Antibody mutations at the interface with HisH

The target is HisH, a subunit of imidazole glycerol phosphate synthase from Desulfitobacterium hafniense, and the binder is an antibody Fv. Every structure and outcome here is a computed estimate, and none has been measured.

Target sequence: MIGIIDYGRGNLRSVEKALWKLGYPAKVLESPAELMAVKGIILPGVGAFADAMAALEEKGWIQPLIHYAHSGMPFLGICLGMQVLFEVGEEHGEHKGLGLLPGRVVRFPAGRKIPHMGWNTLHQEKPCRLLEGIPDEAYFYFVHSYYVASEEQEILAGMSDYGVPFPALVGRDNVWGAQFHPEKSSPWGLKLLENFGKWVNEDATVSSHRS

Starting design: VH: EVKLHQSGAELVNPGASVKISCKAPGYIFDYMYVEWVKQRPGHGLEWIGEIDQEDGETNYNEKFKDKATFTADTSSNTAYMQLSSLTSDDSAVYYCAKGAFRYWGQGTTVTVSS VL: DIELTQSPSSMYASLGERVTITCKASQDLADLLNWFQQKPGKSPKTLIYHANNLADGVPSRFSGSGSGQDYSLIISSLEFEDMGIYYCLQNLEDPYTFGGGTKLELK

Here is the predicted structure of the unmutated complex.
Amino acid sequence: MIGIIDYGRGNLRSVEKALWKLGYPAKVLESPAELMAVKGIILPGVGAFADAMAALEEKGWIQPLIHYAHSGMPFLGICLGMQVLFEVGEEHGEHKGLGLLPGRVVRFPAGRKIPHMGWNTLHQEKPCRLLEGIPDEAYFYFVHSYYVASEEQEILAGMSDYGVPFPALVGRDNVWGAQFHPEKSSPWGLKLLENFGKWVNEDATVSSHRS
Amino acid sequence: EVKLHQSGAELVNPGASVKISCKAPGYIFDYMYVEWVKQRPGHGLEWIGEIDQEDGETNYNEKFKDKATFTADTSSNTAYMQLSSLTSDDSAVYYCAKGAFRYWGQGTTVTVSS
Amino acid sequence: DIELTQSPSSMYASLGERVTITCKASQDLADLLNWFQQKPGKSPKTLIYHANNLADGVPSRFSGSGSGQDYSLIISSLEFEDMGIYYCLQNLEDPYTFGGGTKLELK
Repeated sequence: MIGIIDYGRGNLRSVEKALWKLGYPAKVLESPAELMAVKGIILPGVGAFADAMAALEEKGWIQPLIHYAHSGMPFLGICLGMQVLFEVGEEHGEHKGLGLLPGRVVRFPAGRKIPHMGWNTLHQEKPCRLLEGIPDEAYFYFVHSYYVASEEQEILAGMSDYGVPFPALVGRDNVWGAQFHPEKSSPWGLKLLENFGKWVNEDATVSSHRS
Repeated sequence: EVKLHQSGAELVNPGASVKISCKAPGYIFDYMYVEWVKQRPGHGLEWIGEIDQEDGETNYNEKFKDKATFTADTSSNTAYMQLSSLTSDDSAVYYCAKGAFRYWGQGTTVTVSS
Repeated sequence: DIELTQSPSSMYASLGERVTITCKASQDLADLLNWFQQKPGKSPKTLIYHANNLADGVPSRFSGSGSGQDYSLIISSLEFEDMGIYYCLQNLEDPYTFGGGTKLELK
């Protein structure tokens, strides 16, 4: 069972349906208490960074999500959900994120159309589970006005370019983030979700065997 | 082996309609999508379409969009396919499947009398 | 629509023989390719999902391989119960499509 975090008004059903179509049980979680029943989570995002963080705080998600990240279970942030994994967001002033990954979320410089909207390639920086079977320079769908700036090279798994190079896939240990929308990025976005679902199932199986 | 339970065989007249049911055991109904598949001798397997049992959203193969209509009853964990305006070409075995085709029903034979 | 071409359309094999059945797609499937076994008068049974994942309760003599447009189902040591028709299915994009099938018969 994969949990999809609902911390506000949004249509989370695209991610949920993609996982179900791939044959991975998924459930939208409306409260932190439901985290106990899932073996991995997806943190999607809608709205501005500050609004997302305020909604997470109001619904009591902040500490449970940080605790879940430290549990070692698979954790994937999508789009704004990736951005809130970082330390600070600059949308509408400076706002604290979840602080799970080092870096800041900053606006694209003037000179190109903002938001960055459409298909763009991902340059693979290092091998990882989520990229298994995905070719270098595969196309993914993006829609965002802000991007992650991080000096921590070890978290950068995939990079894209939109006037500046920016991290498109990041992660360390069990905590990962995709700036693109894998649920809208057939075929390679669906392959990434398949890799995540397989990861969740493998971790559940390993845990059972060790007990 | 886990199987979905489909309604029994149907013998029907040309131009009639038939409604096939597909019921999942409790733990399998957690999979939202029900797939519908047609099999005729010599024609292999054809995907008819799918329904999300939770919200009723449907996706039809264009070939079957005027032939098949999907519905679902979440209170009974049962999905339905209605086939309309039956002809001899509709004589086939019809399957339901769930869990991205990991779980299959036993099949329902529909015979359209000529 | 994505076309799937299975080869061979039929074959004979002996008990204990290694059997390989192939499925070629008209485009890259990103590993969203599944294998089924169907015995006479029975519904399809899932063997392999998403290229290489063994379904629950399926004997370990079955395996899947391949990527991109080219996929294979492998039976490492054929048993009598393995006779039947084998199908591949892509679930990457609507409409989902099946291969034409491979009939496996005892020599």

Numbering is sequential along each chain. Antibody residues are labelled heavy or light, and all others belong to the target.

The starting design sits across two helical stretches of HisH. On the first, the acidic CDR-H2 residues heavy E50, D52, E54, D55 and E57 form salt bridges with R13, K17 and K21, while heavy M32 and Y33 rest against W20. On the second, light D28, A30 and L92 cover P187 and W188, light D31 pairs with K191, and light H50 and N53 hydrogen-bond to E194 and K198. Each candidate is built from and compared with the reference, the best design so far.

1. The first candidate changes Y to V at light position 96, a CDR-L3 site that only grazes K21. It is a poorer predicted binder and cannot be placed reliably on the target. So faint a contact explains little, though the ring may help support the neighbouring loops.

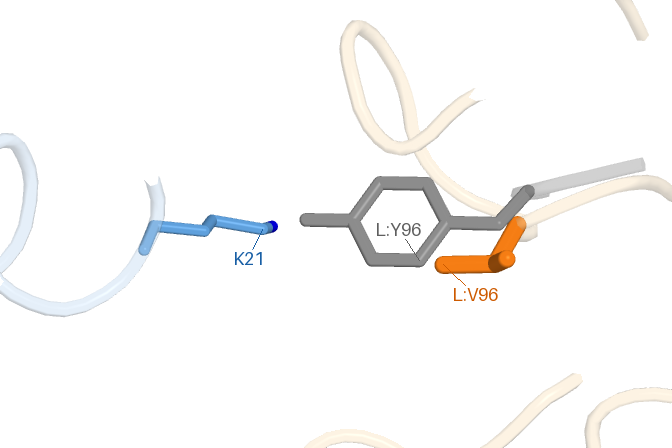
Light Y to V at position 96 beside K21, with the old side chain gray, the new one orange and target residues blue. Dashes in these pictures mark polar contacts in a single prediction; only those that persist from model to model count as bonds in the text.

2. Two light mutations come together: Y to N at framework position 49, which brushes Y24, and Y to F at position 96, near K21. The result is a better predicted binder and becomes the reference. Neither new residue touches the target consistently, and heavy R102 loses its contacts with G23. The contacts do not explain the gain, and neither mutation can take sole credit.

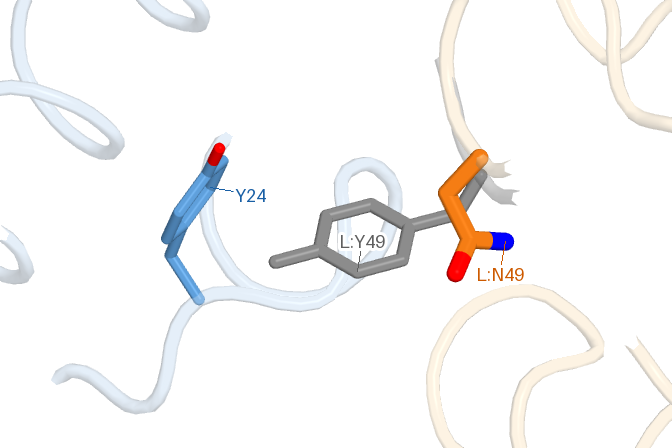
Light Y to N at position 49, shown with Y24.

3. Light position 30 in CDR-L1, which lies against P187 and W188, goes from A to V. This makes a much poorer predicted binder, with no dependable placement. Valine branches close to the backbone and may be too bulky for a spot where alanine already reaches both rings.

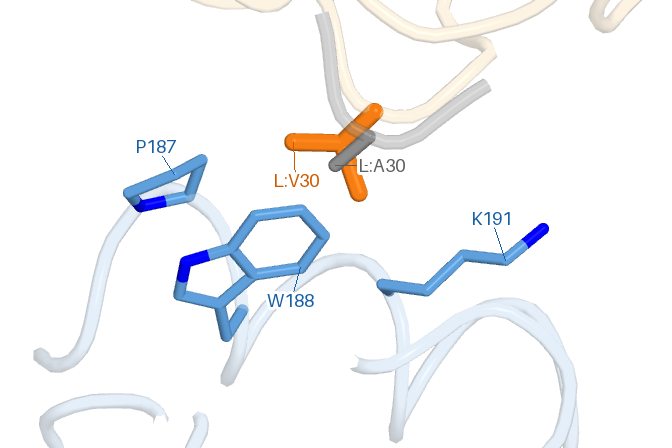
Light A to V at position 30, with P187, W188 and K191.

4. This candidate combines M to L at heavy position 32 with H to K at light position 50. In the reference, the CDR-H1 methionine touches E16 and W20, while the CDR-L2 histidine meets L22 and hydrogen-bonds to E194. The pair gives a much poorer predicted binder whose position is uncertain. Lysine could in principle pair with E194, but it lacks the compact ring, and leucine is less adaptable than methionine. Either change could be responsible.

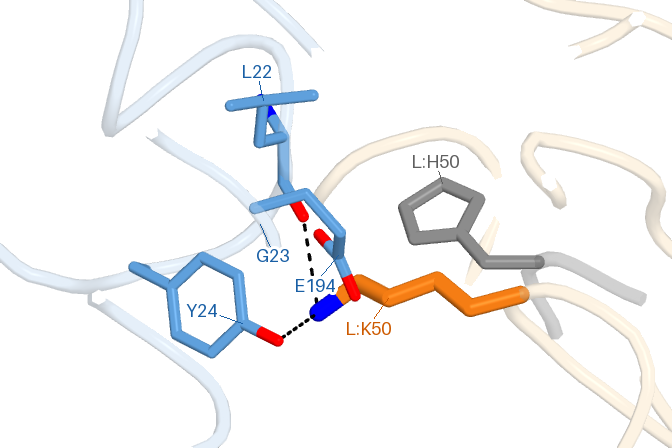
Light H to K at position 50, with L22, G23, Y24 and E194.

5. The heavy chain takes M to K at position 32, beside E16 and W20, and R to T at position 102, where the CDR-H3 arginine hydrogen-bonds to the backbone of L22. Again the candidate is a much poorer predicted binder, and no reliable complex emerges. Threonine is probably too short to keep that bond, but its effect cannot be separated from the lysine's.

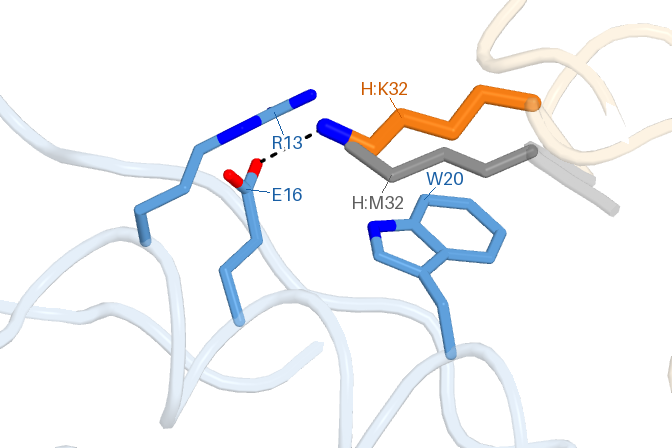
Heavy M to K at position 32, with R13, E16 and W20.

6. Next come Y to F at heavy position 31, which leans on W20 and P25, and N to A at light position 53, which touches and hydrogen-bonds to K198. Together they yield a much poorer predicted binder with no trustworthy orientation. Both remove polar groups. Alanine cannot make the side-chain bond to K198, a plausible cost, although the missing tyrosine hydroxyl may also matter.

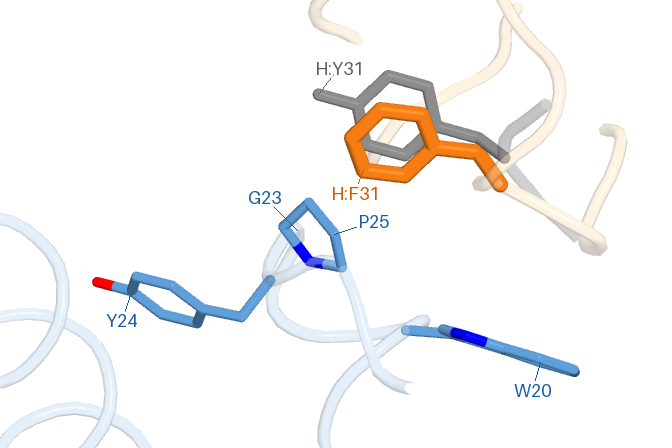
Heavy Y to F at position 31, with W20, G23, Y24 and P25.

7. Heavy position 32, against E16 and W20, now changes alone, from M to R. This is a much better predicted binder and the new reference. Arginine keeps the W20 contact and forms a salt bridge with E16, despite lying near the positive K17. Heavy D30 also reaches W20, while heavy Y31 leaves P25 and heavy D52 and E54 lose their bridges to R13. The likely advantage is a long side chain that both lies along tryptophan and pairs with glutamate through its flat guanidinium group. Lysine was tried only alongside another mutation, so whether charge alone would suffice is unknown.

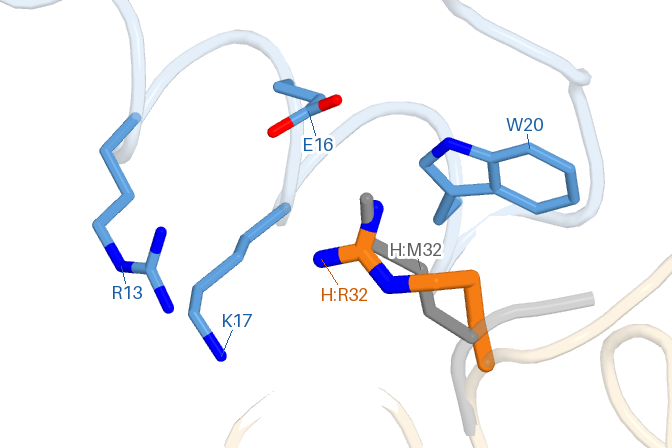
Heavy M to R at position 32, with R13, E16, K17 and W20.

8. On this reference, A to V is tried again at light position 30, next to P187 and W188. The candidate is a poorer predicted binder. Valine keeps both contacts and also reaches K191, but the extra bulk may crowd the site more than it fills it.

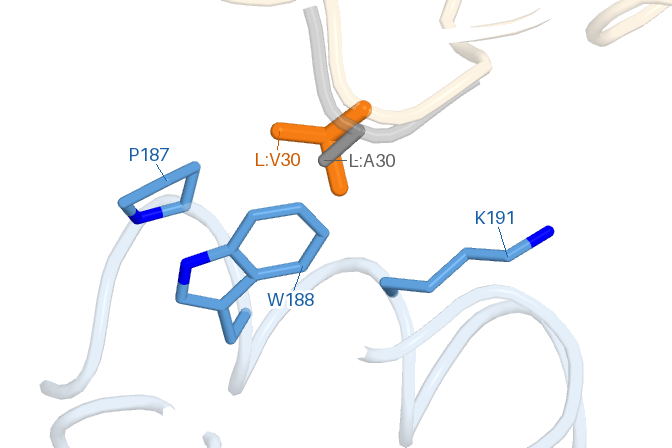
Light A to V at position 30, beside P187, W188 and K191.

9. Two heavy mutations are paired: Y to Q at position 33, which rests against W20 and K21, and G to A at position 99, a CDR-H3 site just within reach of G23. A much poorer predicted binder results. Both new residues keep the same neighbours, but heavy Y31 replaces D30 against W20 and regains P25, and heavy D55 loses its bridge to R13. Glutamine may be a poor substitute for a broad aromatic face, or alanine may strain the loop.

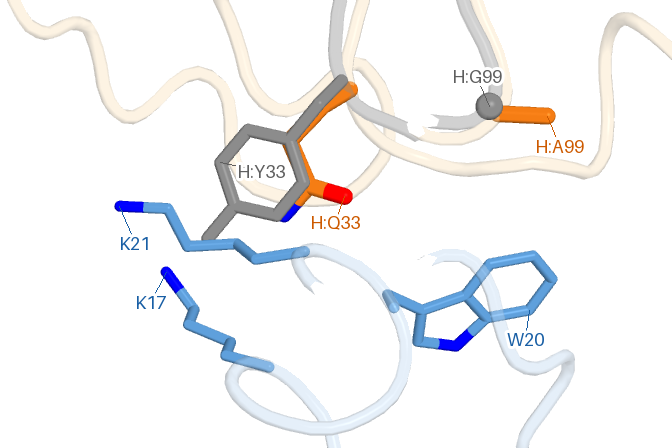
Heavy Y to Q at position 33 and G to A at position 99, with K17, W20 and K21.

10. At light position 28, where CDR-L1 meets W188, the mutation is D to E. It produces a better predicted binder, which becomes the reference. W188 remains the only partner and the charge is unchanged. The extra methylene may let the side chain lie more comfortably along the ring, though no new contact confirms this.

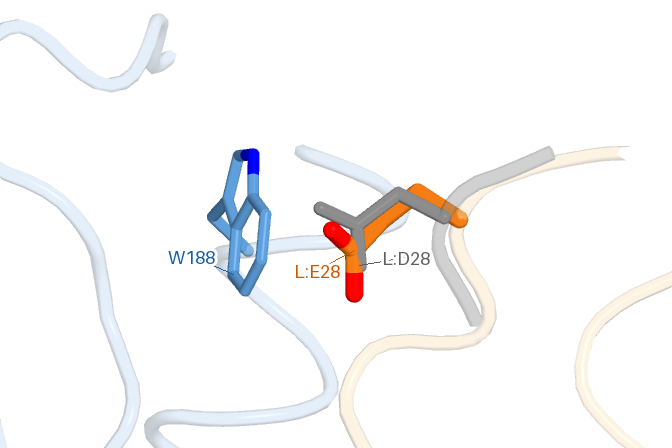
Light D to E at position 28, with W188.

11. The light chain receives A to V at position 30, against P187 and W188, and F to Y at position 96, restoring the original residue at the fringe of K21. This combination is a poorer predicted binder. Valine again adds K191, and tyrosine still only skims K21. Valine's earlier showing makes it a suspect, but the two effects are mixed here.

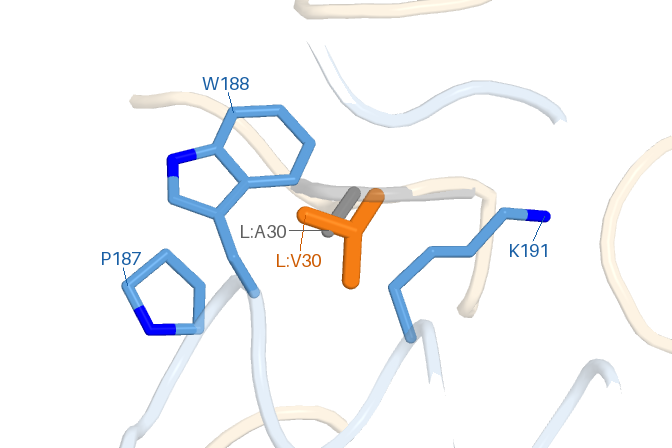
Light A to V at position 30, near P187, W188 and K191.

12. The same reference takes A to V at light position 30 by itself, at the P187 and W188 contact. Now the candidate is a much poorer predicted binder. Valine once more touches K191 as well, and it evidently does not need the change at light position 96 to do harm. Its setbacks on different references suggest that this spot suits a small side chain.

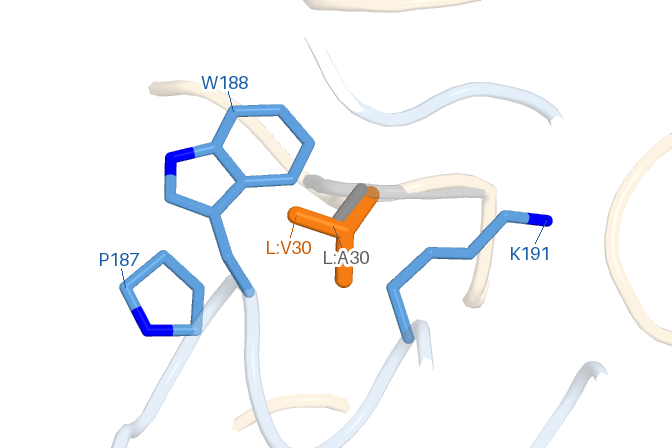
Light A to V at position 30, facing P187, W188 and K191.

13. Light position 91 in CDR-L3, in marginal contact with K21, changes from N to F. The outcome is a much poorer predicted binder. The ring presses against K21 and the antibody shifts. Heavy Y33 and E50 both trade K21 for K17, heavy D52 touches R13, and heavy R32 moves away from K17. The added bulk probably disrupts the arrangement around K21, including its salt bridge.

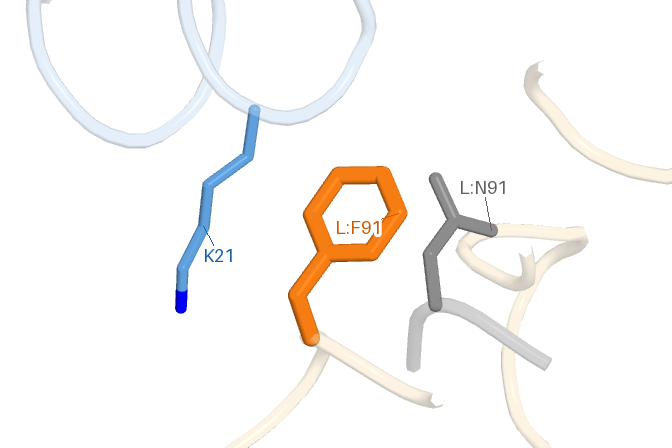
Light N to F at position 91, with K21.

14. Heavy position 32 goes from R to P, replacing the residue that bridges to E16, lies along W20 and sits near K17. The candidate is a much poorer predicted binder, and its placement is unresolved. Proline has neither the charge nor the reach of arginine, and its rigid backbone may distort CDR-H1.

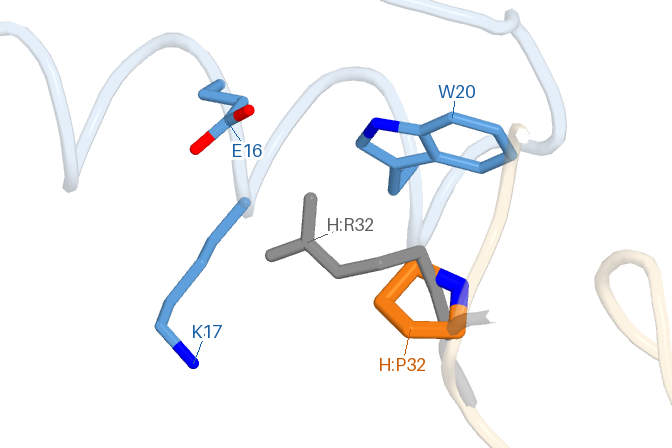
Heavy R to P at position 32, laid onto the earlier design's pose, with E16, K17 and W20.

The best design overall is candidate 10, a much better predicted binder than the start, with a confidently modelled interface. It carries M to R at heavy position 32 and, in the light chain, D to E at position 28, Y to N at position 49 and Y to F at position 96.

Final design: VH: EVKLHQSGAELVNPGASVKISCKAPGYIFDYRYVEWVKQRPGHGLEWIGEIDQEDGETNYNEKFKDKATFTADTSSNTAYMQLSSLTSDDSAVYYCAKGAFRYWGQGTTVTVSS VL: DIELTQSPSSMYASLGERVTITCKASQELADLLNWFQQKPGKSPKTLINHANNLADGVPSRFSGSGSGQDYSLIISSLEFEDMGIYYCLQNLEDPFTFGGGTKLELK

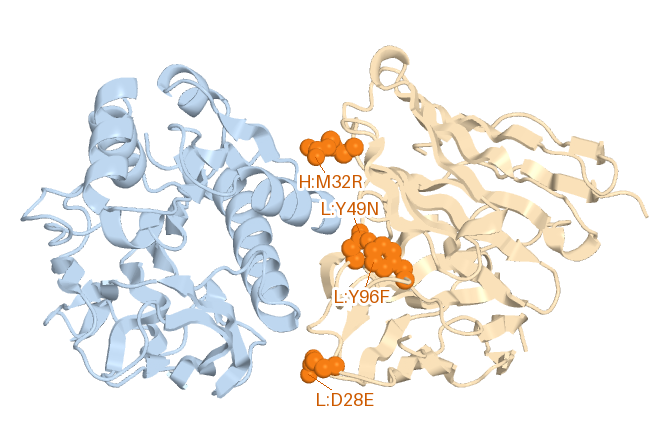
The whole final complex, with the target pale blue, the binder pale orange and side chains that differ from the start as orange spheres.

The predictions favor a binder that matches the mixed charges around W20. Arginine at heavy position 32 pairs with E16 while covering W20, and it gives the clearest gain. Tyrosine at heavy position 33 spans W20 and K21, with acidic heavy E50, D52, D55 and E57 meeting R13, K17 and K21. On the other stretch, the predictions favor glutamate at light position 28 against W188 and a small alanine at light position 30. The best design also keeps leucines at light positions 32 and 92 against L22 and P187, and polar light D31, H50 and N53 for K191, E194 and K198, although none of these was tested alone. Light N49 and F96 are supported as a pair.

The predictions disfavor valine at light positions 30 and 96, phenylalanine at light position 91 and proline at heavy position 32. Extra bulk near P187, W188 or K21 calls for particular caution, since it can add a contact and still make a poorer predicted binder.